# Side-chain chemistry at a minibinder interface with ribonuclease VapC

The largely helical site considered here on the bacterial ribonuclease VapC poses a problem of mixed chemistry. Its leucine, valine and alanine side chains offer nonpolar surface, but among them lie acidic and basic groups and a loop with exposed backbone. A binder must cover the former while replacing the hydrogen bonds that the latter would otherwise make with water.

Target sequence: MNVFVDTSAILAVLDAGDTNHAQAKAFWEKTVGAGEGLVCHNYILVETSAVILRRLGVEAVRVFEHDIVPVLRLVWVTSEVHESAASAHLLASRRTLSLVDCASFEIMRRIGIRSAFAFDRHFQEYGHELLPG

Starting minibinder, 91 residues: MSNKEIAKELKERHEEIDKEFEENKDPNDEDDLDEYFEKQRLAVKEILKGKGVRYTPFIRKDEDGIPVFEYDAPGGLKAEVTAYEVKVTVE

Predicted starting complex, target first:
């Protein structure tokens, strides 16, 4: 089974100071151990890398790139996906809903993934199952 | 291969990297320290991957605010890497 992976989940796994760390670590270990598909897109990689650099420093970015990213199944955001995400983003007109979120929802829709490994309530608000839940 | 054998290999590799650093590098040079730190982390990853051992990487801060890079594997095998040392434990 495939699960979409959000920035909030990756941060919770990598940063032991994150309040969701224990829950995220347990879910990550279970999911990777079961061989389940962990899917994200390149906008998540950019967003995650920037936050990790700021919170944890460049050595943590090396861990992300070398140890986390290879486990993920990467979907590249096409111009068509971007245009759809941008339209949804502007139509929603919410400060807390990002273009990255909208790209995530569009990709999940296109590839048929209903579940997200995330700690961002927007996934649930937009009809997705939040894991670990 | 048992987690105790893997831990031994991790410790031996750590000691090799320590010796190479002491012989060839300057502990007061930030670039040399960064290289040492990365080499120790890469060594942990290479040994675990080479044995087919899955691990969870994460970062915590110790009492002094120093980042500790953790590599947790099943069966209580853990490697902790800082800029100053590598600690391997097995249960």
């Amino acid at each position: 089974m495939n699960v979409f992976v959000d920035t909030s989940a990756i941060l919770a796994v990598l940063d032991a100071g994150d309040t969701n760390h224990a829950q995220a670590k347990a879910f990550w270990e279970k999911t990777v151990g079961a061989g389940e598909g962990l899917v994200c897109h390149n906008y998540i990689l950019v967003e995650t890398s920037a936050v990790i650099l700021r919170r944890l420093g460049v050595e943590a970015v090396r861990v992300f790139e070398h140890d986390i990213v290879p486990v993920l199944r990467l979907v590249w955001v096409t111009s068509e996906v971007h245009e759809s995400a941008a339209s949804a983003h502007l139509l929603a007109s919410r400060r807390t809903l990002s273009l990255v979120d909208c790209a995530s929802f569009e990709i999940m829709r296109r590839i048929g993934i209903r579940s997200a490994f995330a700690f961002d309530r927007h996934f649930q608000e937009y009809g997705h199952e939040l894991l670990p839940g | 291969m048992s987690n105790k054998e893997i831990a031994k290999e991790l410790k031996e590799r750590h000691e090799e990297i320590d010796k190479e650093f002491e012989e060839n590098k300057d502990p007061n040079d930030e670039d040399d320290l960064d290289e040492y730190f990365e080499k120790q982390r890469l060594a942990v990853k290479e040994i675990l991957k080479g044995k087919g051992v899955r691990y969870t990487p994460f970062i915590r801060k110790d009492e002094d605010g120093i980042p500790v890079f953790e590599y947790d594997a099943p069966g209580g095998l853990k490697a902790e890497v800082t800029a100053y040392e590598v600690k391997v434990t097995v249960e």

All structures and outcomes here are computed, and none is confirmed by experiment. In the starting design, the binder's first strand lays Thr56, Pro57, Phe58 and Ile59 across the site, supported by the preceding loop, the second strand and the second helix. Every mutation is in the binder, and each mutant is made from and compared with the current lead, the best design so far.

1. The mutant with His14Leu, Phe69Tyr and Val90Ala is expected to bind about as well as the starting design, which remains the current lead. On the second strand, Tyr69 still touches target Glu59 and Val63, and trades packing against target Ala60 for a hydrogen bond to its backbone. The other two positions make no lasting contact.

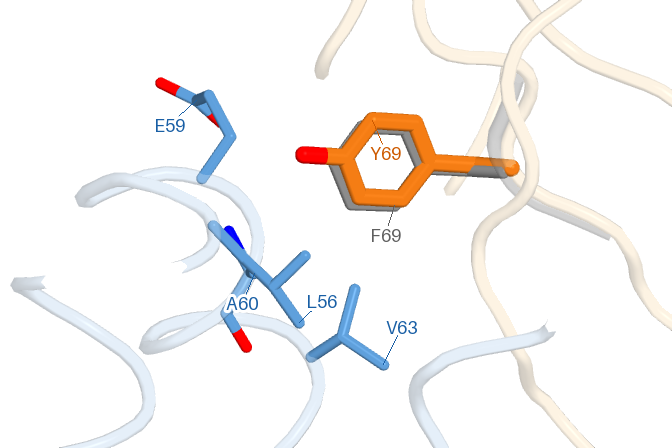
Phe69Tyr near target Glu59, Ala60 and Val63, with the old side chain gray, the new one orange and target residues blue. These views use one predicted model apiece and draw its polar contacts as dashes; the description keeps to bonds found in a majority of the models.

2. Asp34Tyr with Ile59Thr is predicted to destabilize the complex greatly, leaving no reliable binding geometry. Binder Ile59 ordinarily forms backbone hydrogen bonds with target Leu14 and Ala16 and rests against target Leu14 and Ala60. Smaller, polar threonine may suit that surface poorly, although the bulky tyrosine on the second helix could also be responsible.

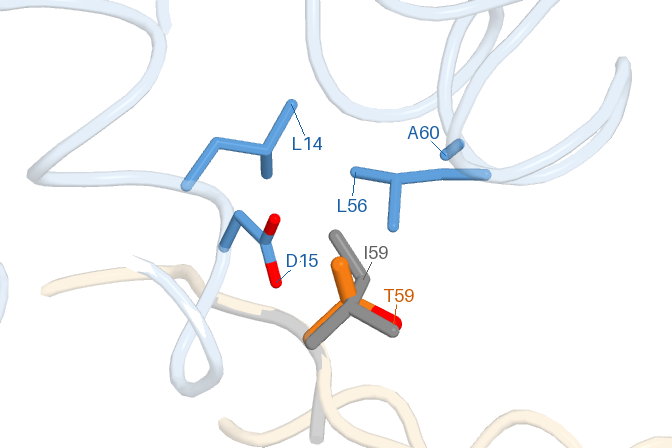
Ile59Thr beside target Leu14, Asp15, Leu56 and Ala60.

3. Pro67Met and Asp72His, both on the second strand, are expected to help, and this mutant becomes the current lead. Met67 reaches target Leu56, whereas proline had no steady partner. His72 stays against target Lys25 without the former salt bridge. The added nonpolar contact plausibly outweighs that loss, but neither mutation is tested alone.

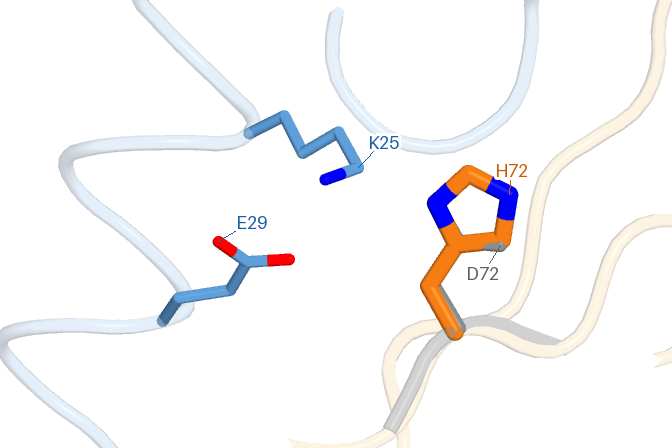
Asp72His with target Lys25 and Glu29.

4. Asn3Asp, Lys19Glu and Tyr55Ser are expected to give a much weaker binder, which cannot be placed reliably on the target. Of the original residues, only Tyr55 in the loop touches the target, lying against Asp67 and hydrogen bonding to it. Serine retains a hydroxyl but probably lacks the reach.

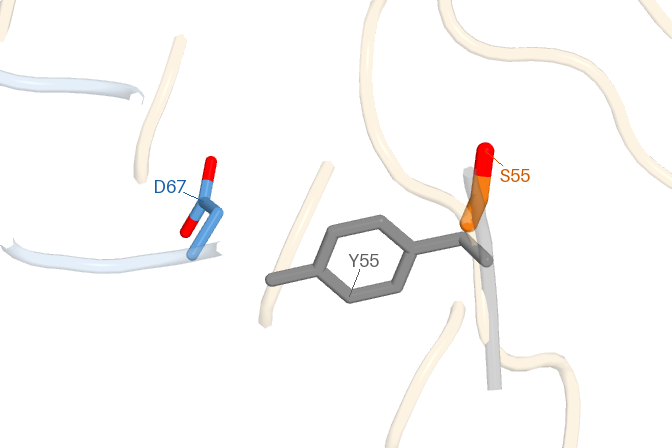
Tyr55Ser next to target Asp67.

5. Combining Glu9Lys, Tyr55Ser and Glu85Ser is expected to hurt badly, and the bound arrangement is again uncertain. Binder Glu9 and Glu85 have no steady target partners. The shared mutation strengthens the suspicion that the contact between Tyr55 and target Asp67 matters.

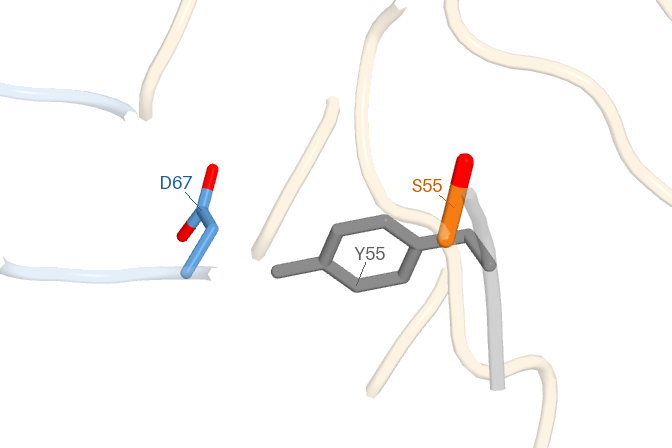
Target Asp67 and the binder's Tyr55Ser mutation.

6. His14Leu, Lys49Ala and Glu85Ser are predicted to stabilize the complex greatly, and all are carried into the current lead. These positions, on the first helix, second helix and fourth strand, make no steady target contact before or after. Elsewhere, binder Asp34 gains a salt bridge to target Arg62 while nearing the like charge of target Glu59, and binder Phe37 returns to that glutamate. Binder Arg41 and Lys45 lose salt bridges to target Glu59 and Asp67, respectively. These mixed shifts do not readily explain the gain.

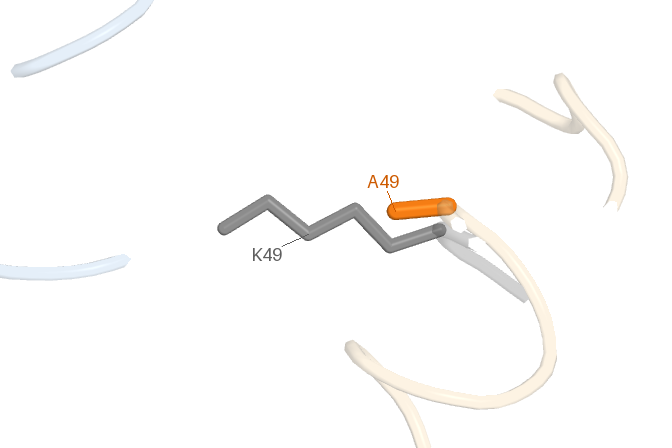
Lys49Ala, with no target residue close enough to draw.

7. Met1Glu, Lys11Leu and Lys39Glu are expected to make little difference and are not retained. The chain terminus and these two helical positions have no lasting target contact in either form, which may explain why changes of charge are tolerated.

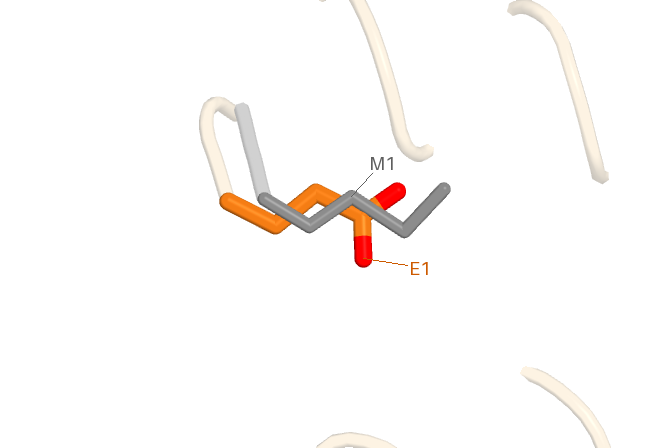
Met1Glu, with no target residue within drawing range.

8. The mutant bearing Asp34Arg, Tyr55Lys and His72Gln is expected to be a far weaker binder, with no dependable docking position. In the current lead, these positions engage target Arg62, Asp67 and Lys25, respectively. Arg34 might repel target Arg62, and lysine cannot reproduce the tyrosine ring, but the effects are inseparable.

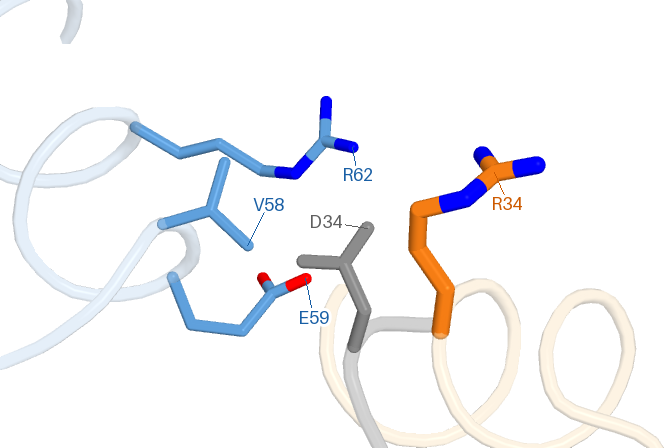
Asp34Arg near target Val58, Glu59 and Arg62.

9. Arg41Tyr, Lys45His and Arg54Ala are predicted to destabilize the complex severely. On the second helix, Tyr41 lies against target Arg62 and His66 but lacks arginine's salt bridge to target Asp67 and hydrogen bond to His66. His45 loses lysine's bond to the target His66 backbone, and Ala54 only grazes target Val32. The lost polar bonds, which also include one from binder Thr56 to target Glu29, are a likely cause.

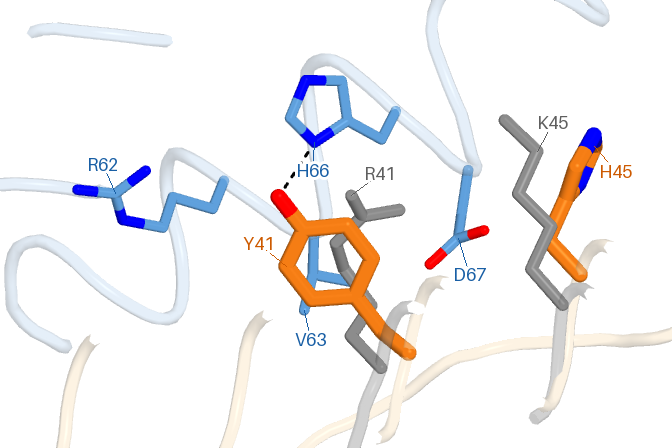
Arg41Tyr and Lys45His with target Arg62, Val63, His66 and Asp67.

10. Ala49Lys, Tyr55Met and Ala79Val are together expected to hurt. Methionine has no hydroxyl and gives up the contact with target Asp67, while the other positions remain out of contact. This fits a preference for tyrosine, although Ala49Lys also undoes part of mutant 6.

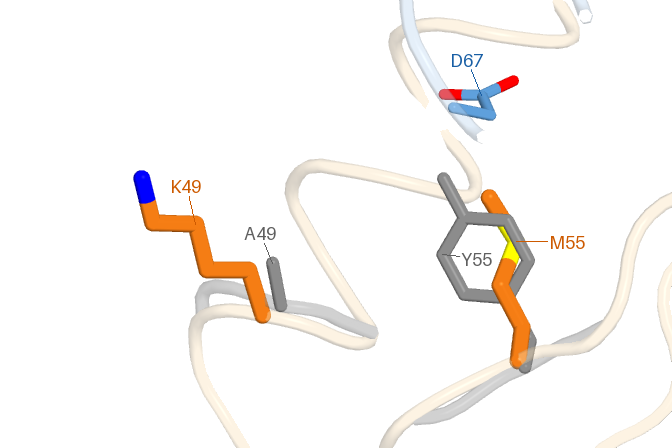
Tyr55Met and Ala49Lys, shown with target Asp67.

11. With Met67Ile and Phe69Ile, the design is expected to be a much weaker binder. Ile67 scarcely reaches target Leu56, and Ile69 keeps target Val63 but loses target Glu59. Since both replacements are nonpolar, length and shape appear to matter on the second strand as well as hydrophobicity.

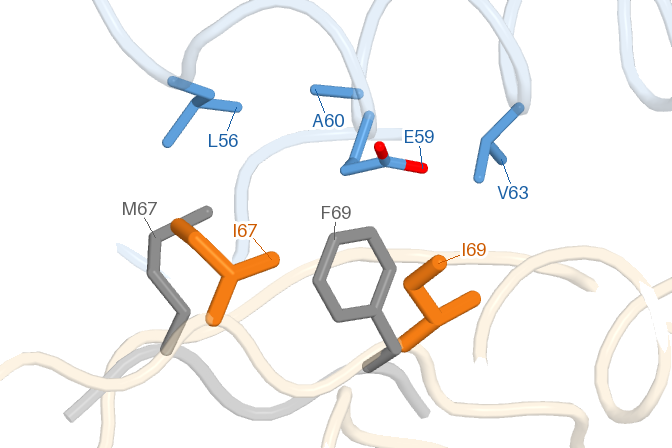
Phe69Ile and Met67Ile near target Leu56, Glu59, Ala60 and Val63.

12. Thr56Leu and Met67Ala are predicted to destabilize the complex so strongly that its geometry becomes uncertain. Binder Thr56 normally sits against target Trp28 and Glu29 and hydrogen bonds to the latter, which a leucine side chain cannot do. Alanine is probably also too short to reach target Leu56.

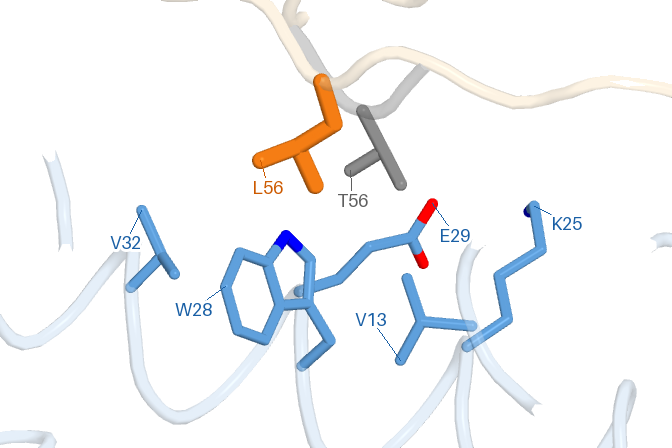
Thr56Leu among target Lys25, Trp28, Glu29 and Val32.

13. Glu38Tyr, Pro57Glu and Phe58Tyr are expected to hurt greatly, and no trustworthy placement emerges. In the current lead, Glu38 touches target Arg62, Pro57 covers target Val63 and Ile68, and Phe58 nestles among target Leu14, Ala16, His21 and Lys25. Burying a carboxylate or an extra hydroxyl on these surfaces may be costly.

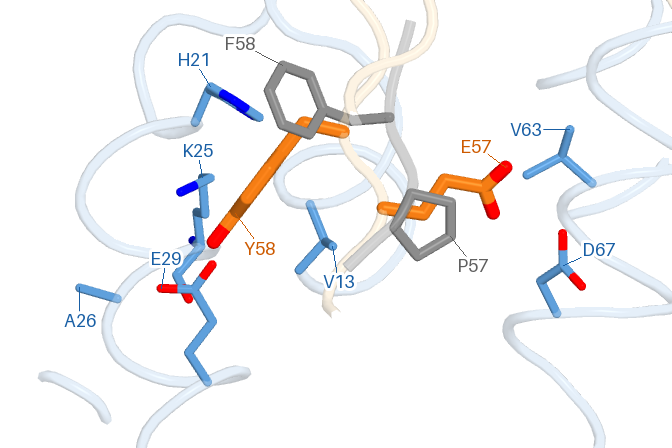
Phe58Tyr and Pro57Glu laid onto the earlier design's pose, near target His21, Lys25, Val63 and Asp67.

14. Arg41His, Arg54Leu and Ile59Leu are expected to yield a weaker binder. His41 keeps target Val63 but loses target His66 and Asp67, while Leu54 preserves the contact with target Val32. Leu59 retains its backbone hydrogen bonds yet no longer packs against target Leu14 or Leu56. Either the shorter reach of histidine or the different branching of leucine could account for the decline.

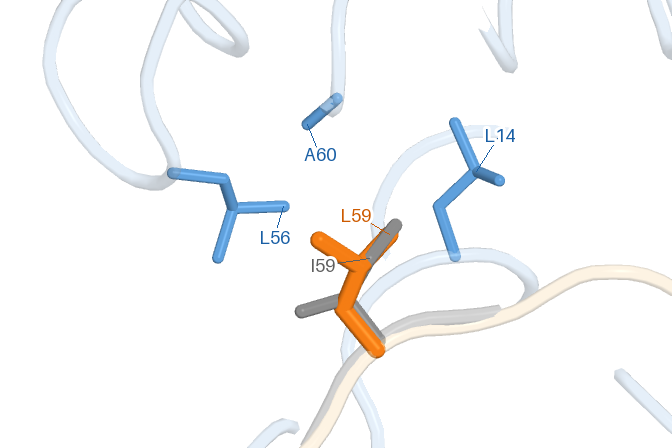
Ile59Leu beside target Leu14, Leu56 and Ala60.

15. Pairing Asp34Tyr with Pro57Val is predicted to destabilize the complex sharply, leaving the binding mode unresolved. Tyrosine cannot form the salt bridge to target Arg62. Valine is nonpolar but lacks the ring that may shape the strand against target Val63 and Ile68. As in mutant 2, Asp34Tyr clouds the attribution.

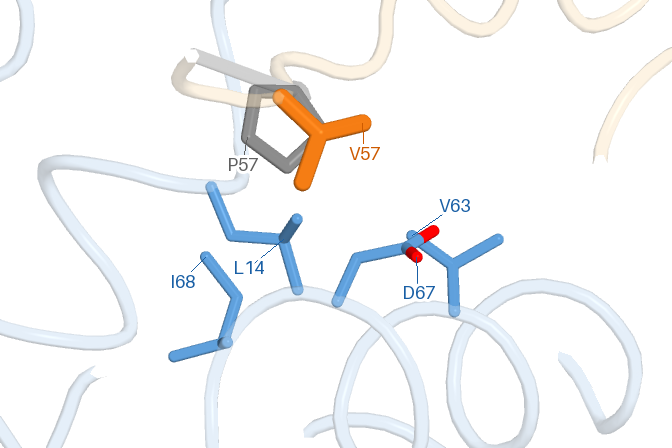
Pro57Val with target Leu14, Val63, Asp67 and Ile68.

16. Thr56Asn and Phe69Lys are expected to hurt severely, with no well-defined complex resulting. Asparagine can form hydrogen bonds but may fit target Trp28 and Glu29 less well than threonine. Lysine might complement target Glu59, yet it removes the aromatic surface covering target Val63.

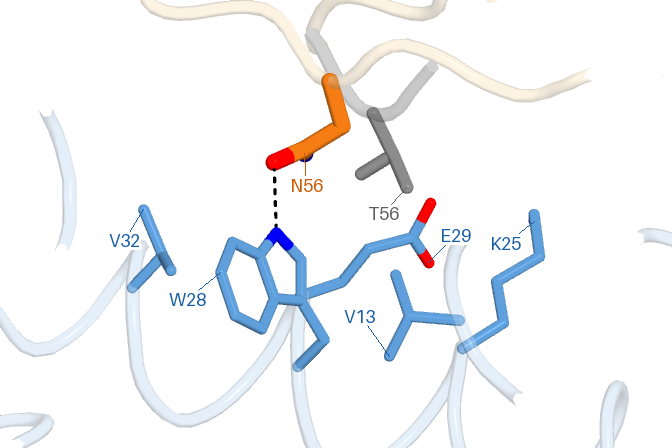
Thr56Asn near target Lys25, Trp28, Glu29 and Val32.

17. The Arg41Lys, Pro57Ser and Ile59Val mutant is expected to be a far weaker binder, and its position on the target is unsettled. Lysine keeps the charge but not the guanidinium group of the residue facing target His66 and Asp67. Both strand mutations reduce nonpolar surface, so several modest losses may add together.

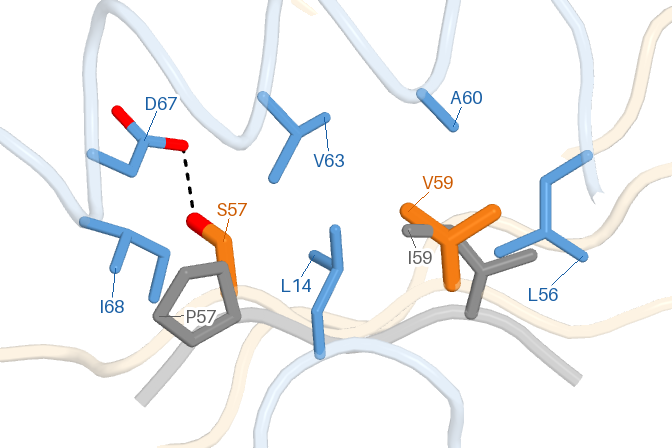
Ile59Val and Pro57Ser with target Leu14, Leu56, Ala60, Val63 and Ile68.

18. Phe37Ile with Arg54Pro is predicted to leave stability about unchanged, so the current lead stands. Their respective contacts with target Glu59 and Val32 become marginal, and binder Asp34 loses its salt bridge to target Arg62. These interactions seem dispensable, although new packing of binder Leu42 and Lys45 against target His66 may compensate.

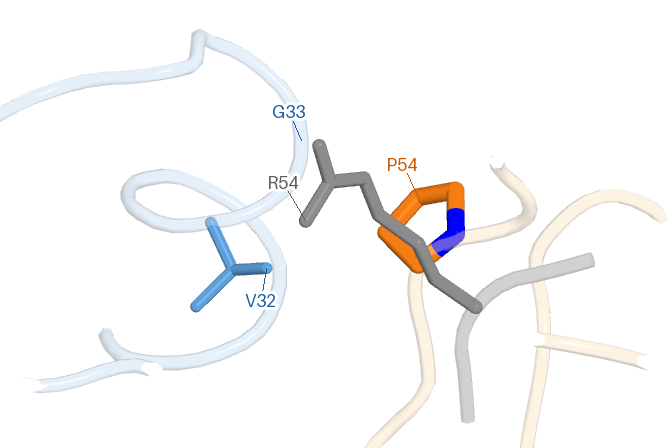
Arg54Pro next to target Val32 and Gly33.

The best design overall is mutant 6, which carries Pro67Met and Asp72His together with His14Leu, Lys49Ala and Glu85Ser. It is expected to be a much stronger binder than the starting design, and its interface is modelled with confidence.

Final sequence: MSNKEIAKELKERLEEIDKEFEENKDPNDEDDLDEYFEKQRLAVKEILAGKGVRYTPFIRKDEDGIMVFEYHAPGGLKAEVTAYSVKVTVE

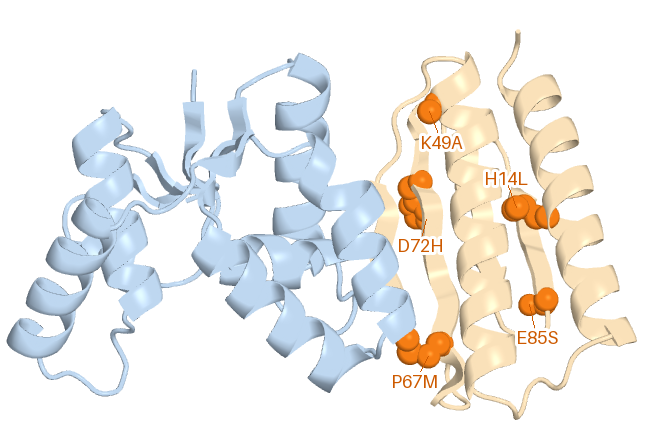
The final complex, with the target pale blue, the binder pale orange and side chains that differ from the start as orange spheres.

The predictions favor a binder whose first strand closely complements the site. Thr56 offers a compact hydrogen bond donor to target Glu29, Pro57 a nonpolar ring to target Val63 and Ile68, and Phe58 an aromatic ring to the patch around target His21. Ile59 combines branched nonpolar packing with backbone pairing to target Leu14 and Ala16. On the second strand, they favor long, flexible Met67 against target Leu56 and an aromatic residue at position 69 over target Val63. At the polar edge, binder Tyr55 and Arg41 supply a hydroxyl and a guanidinium group to target Asp67.

Binder positions 37 and 54 appear more permissive, and positions outside the interface can matter in ways that contacts do not reveal. Because every mutant combines mutations, these individual preferences remain inferences. Taken together, the predictions disfavor reshaping the first strand's side chains or making them more polar, shortening the nonpolar contacts of the second strand, and removing the partners of target Asp67.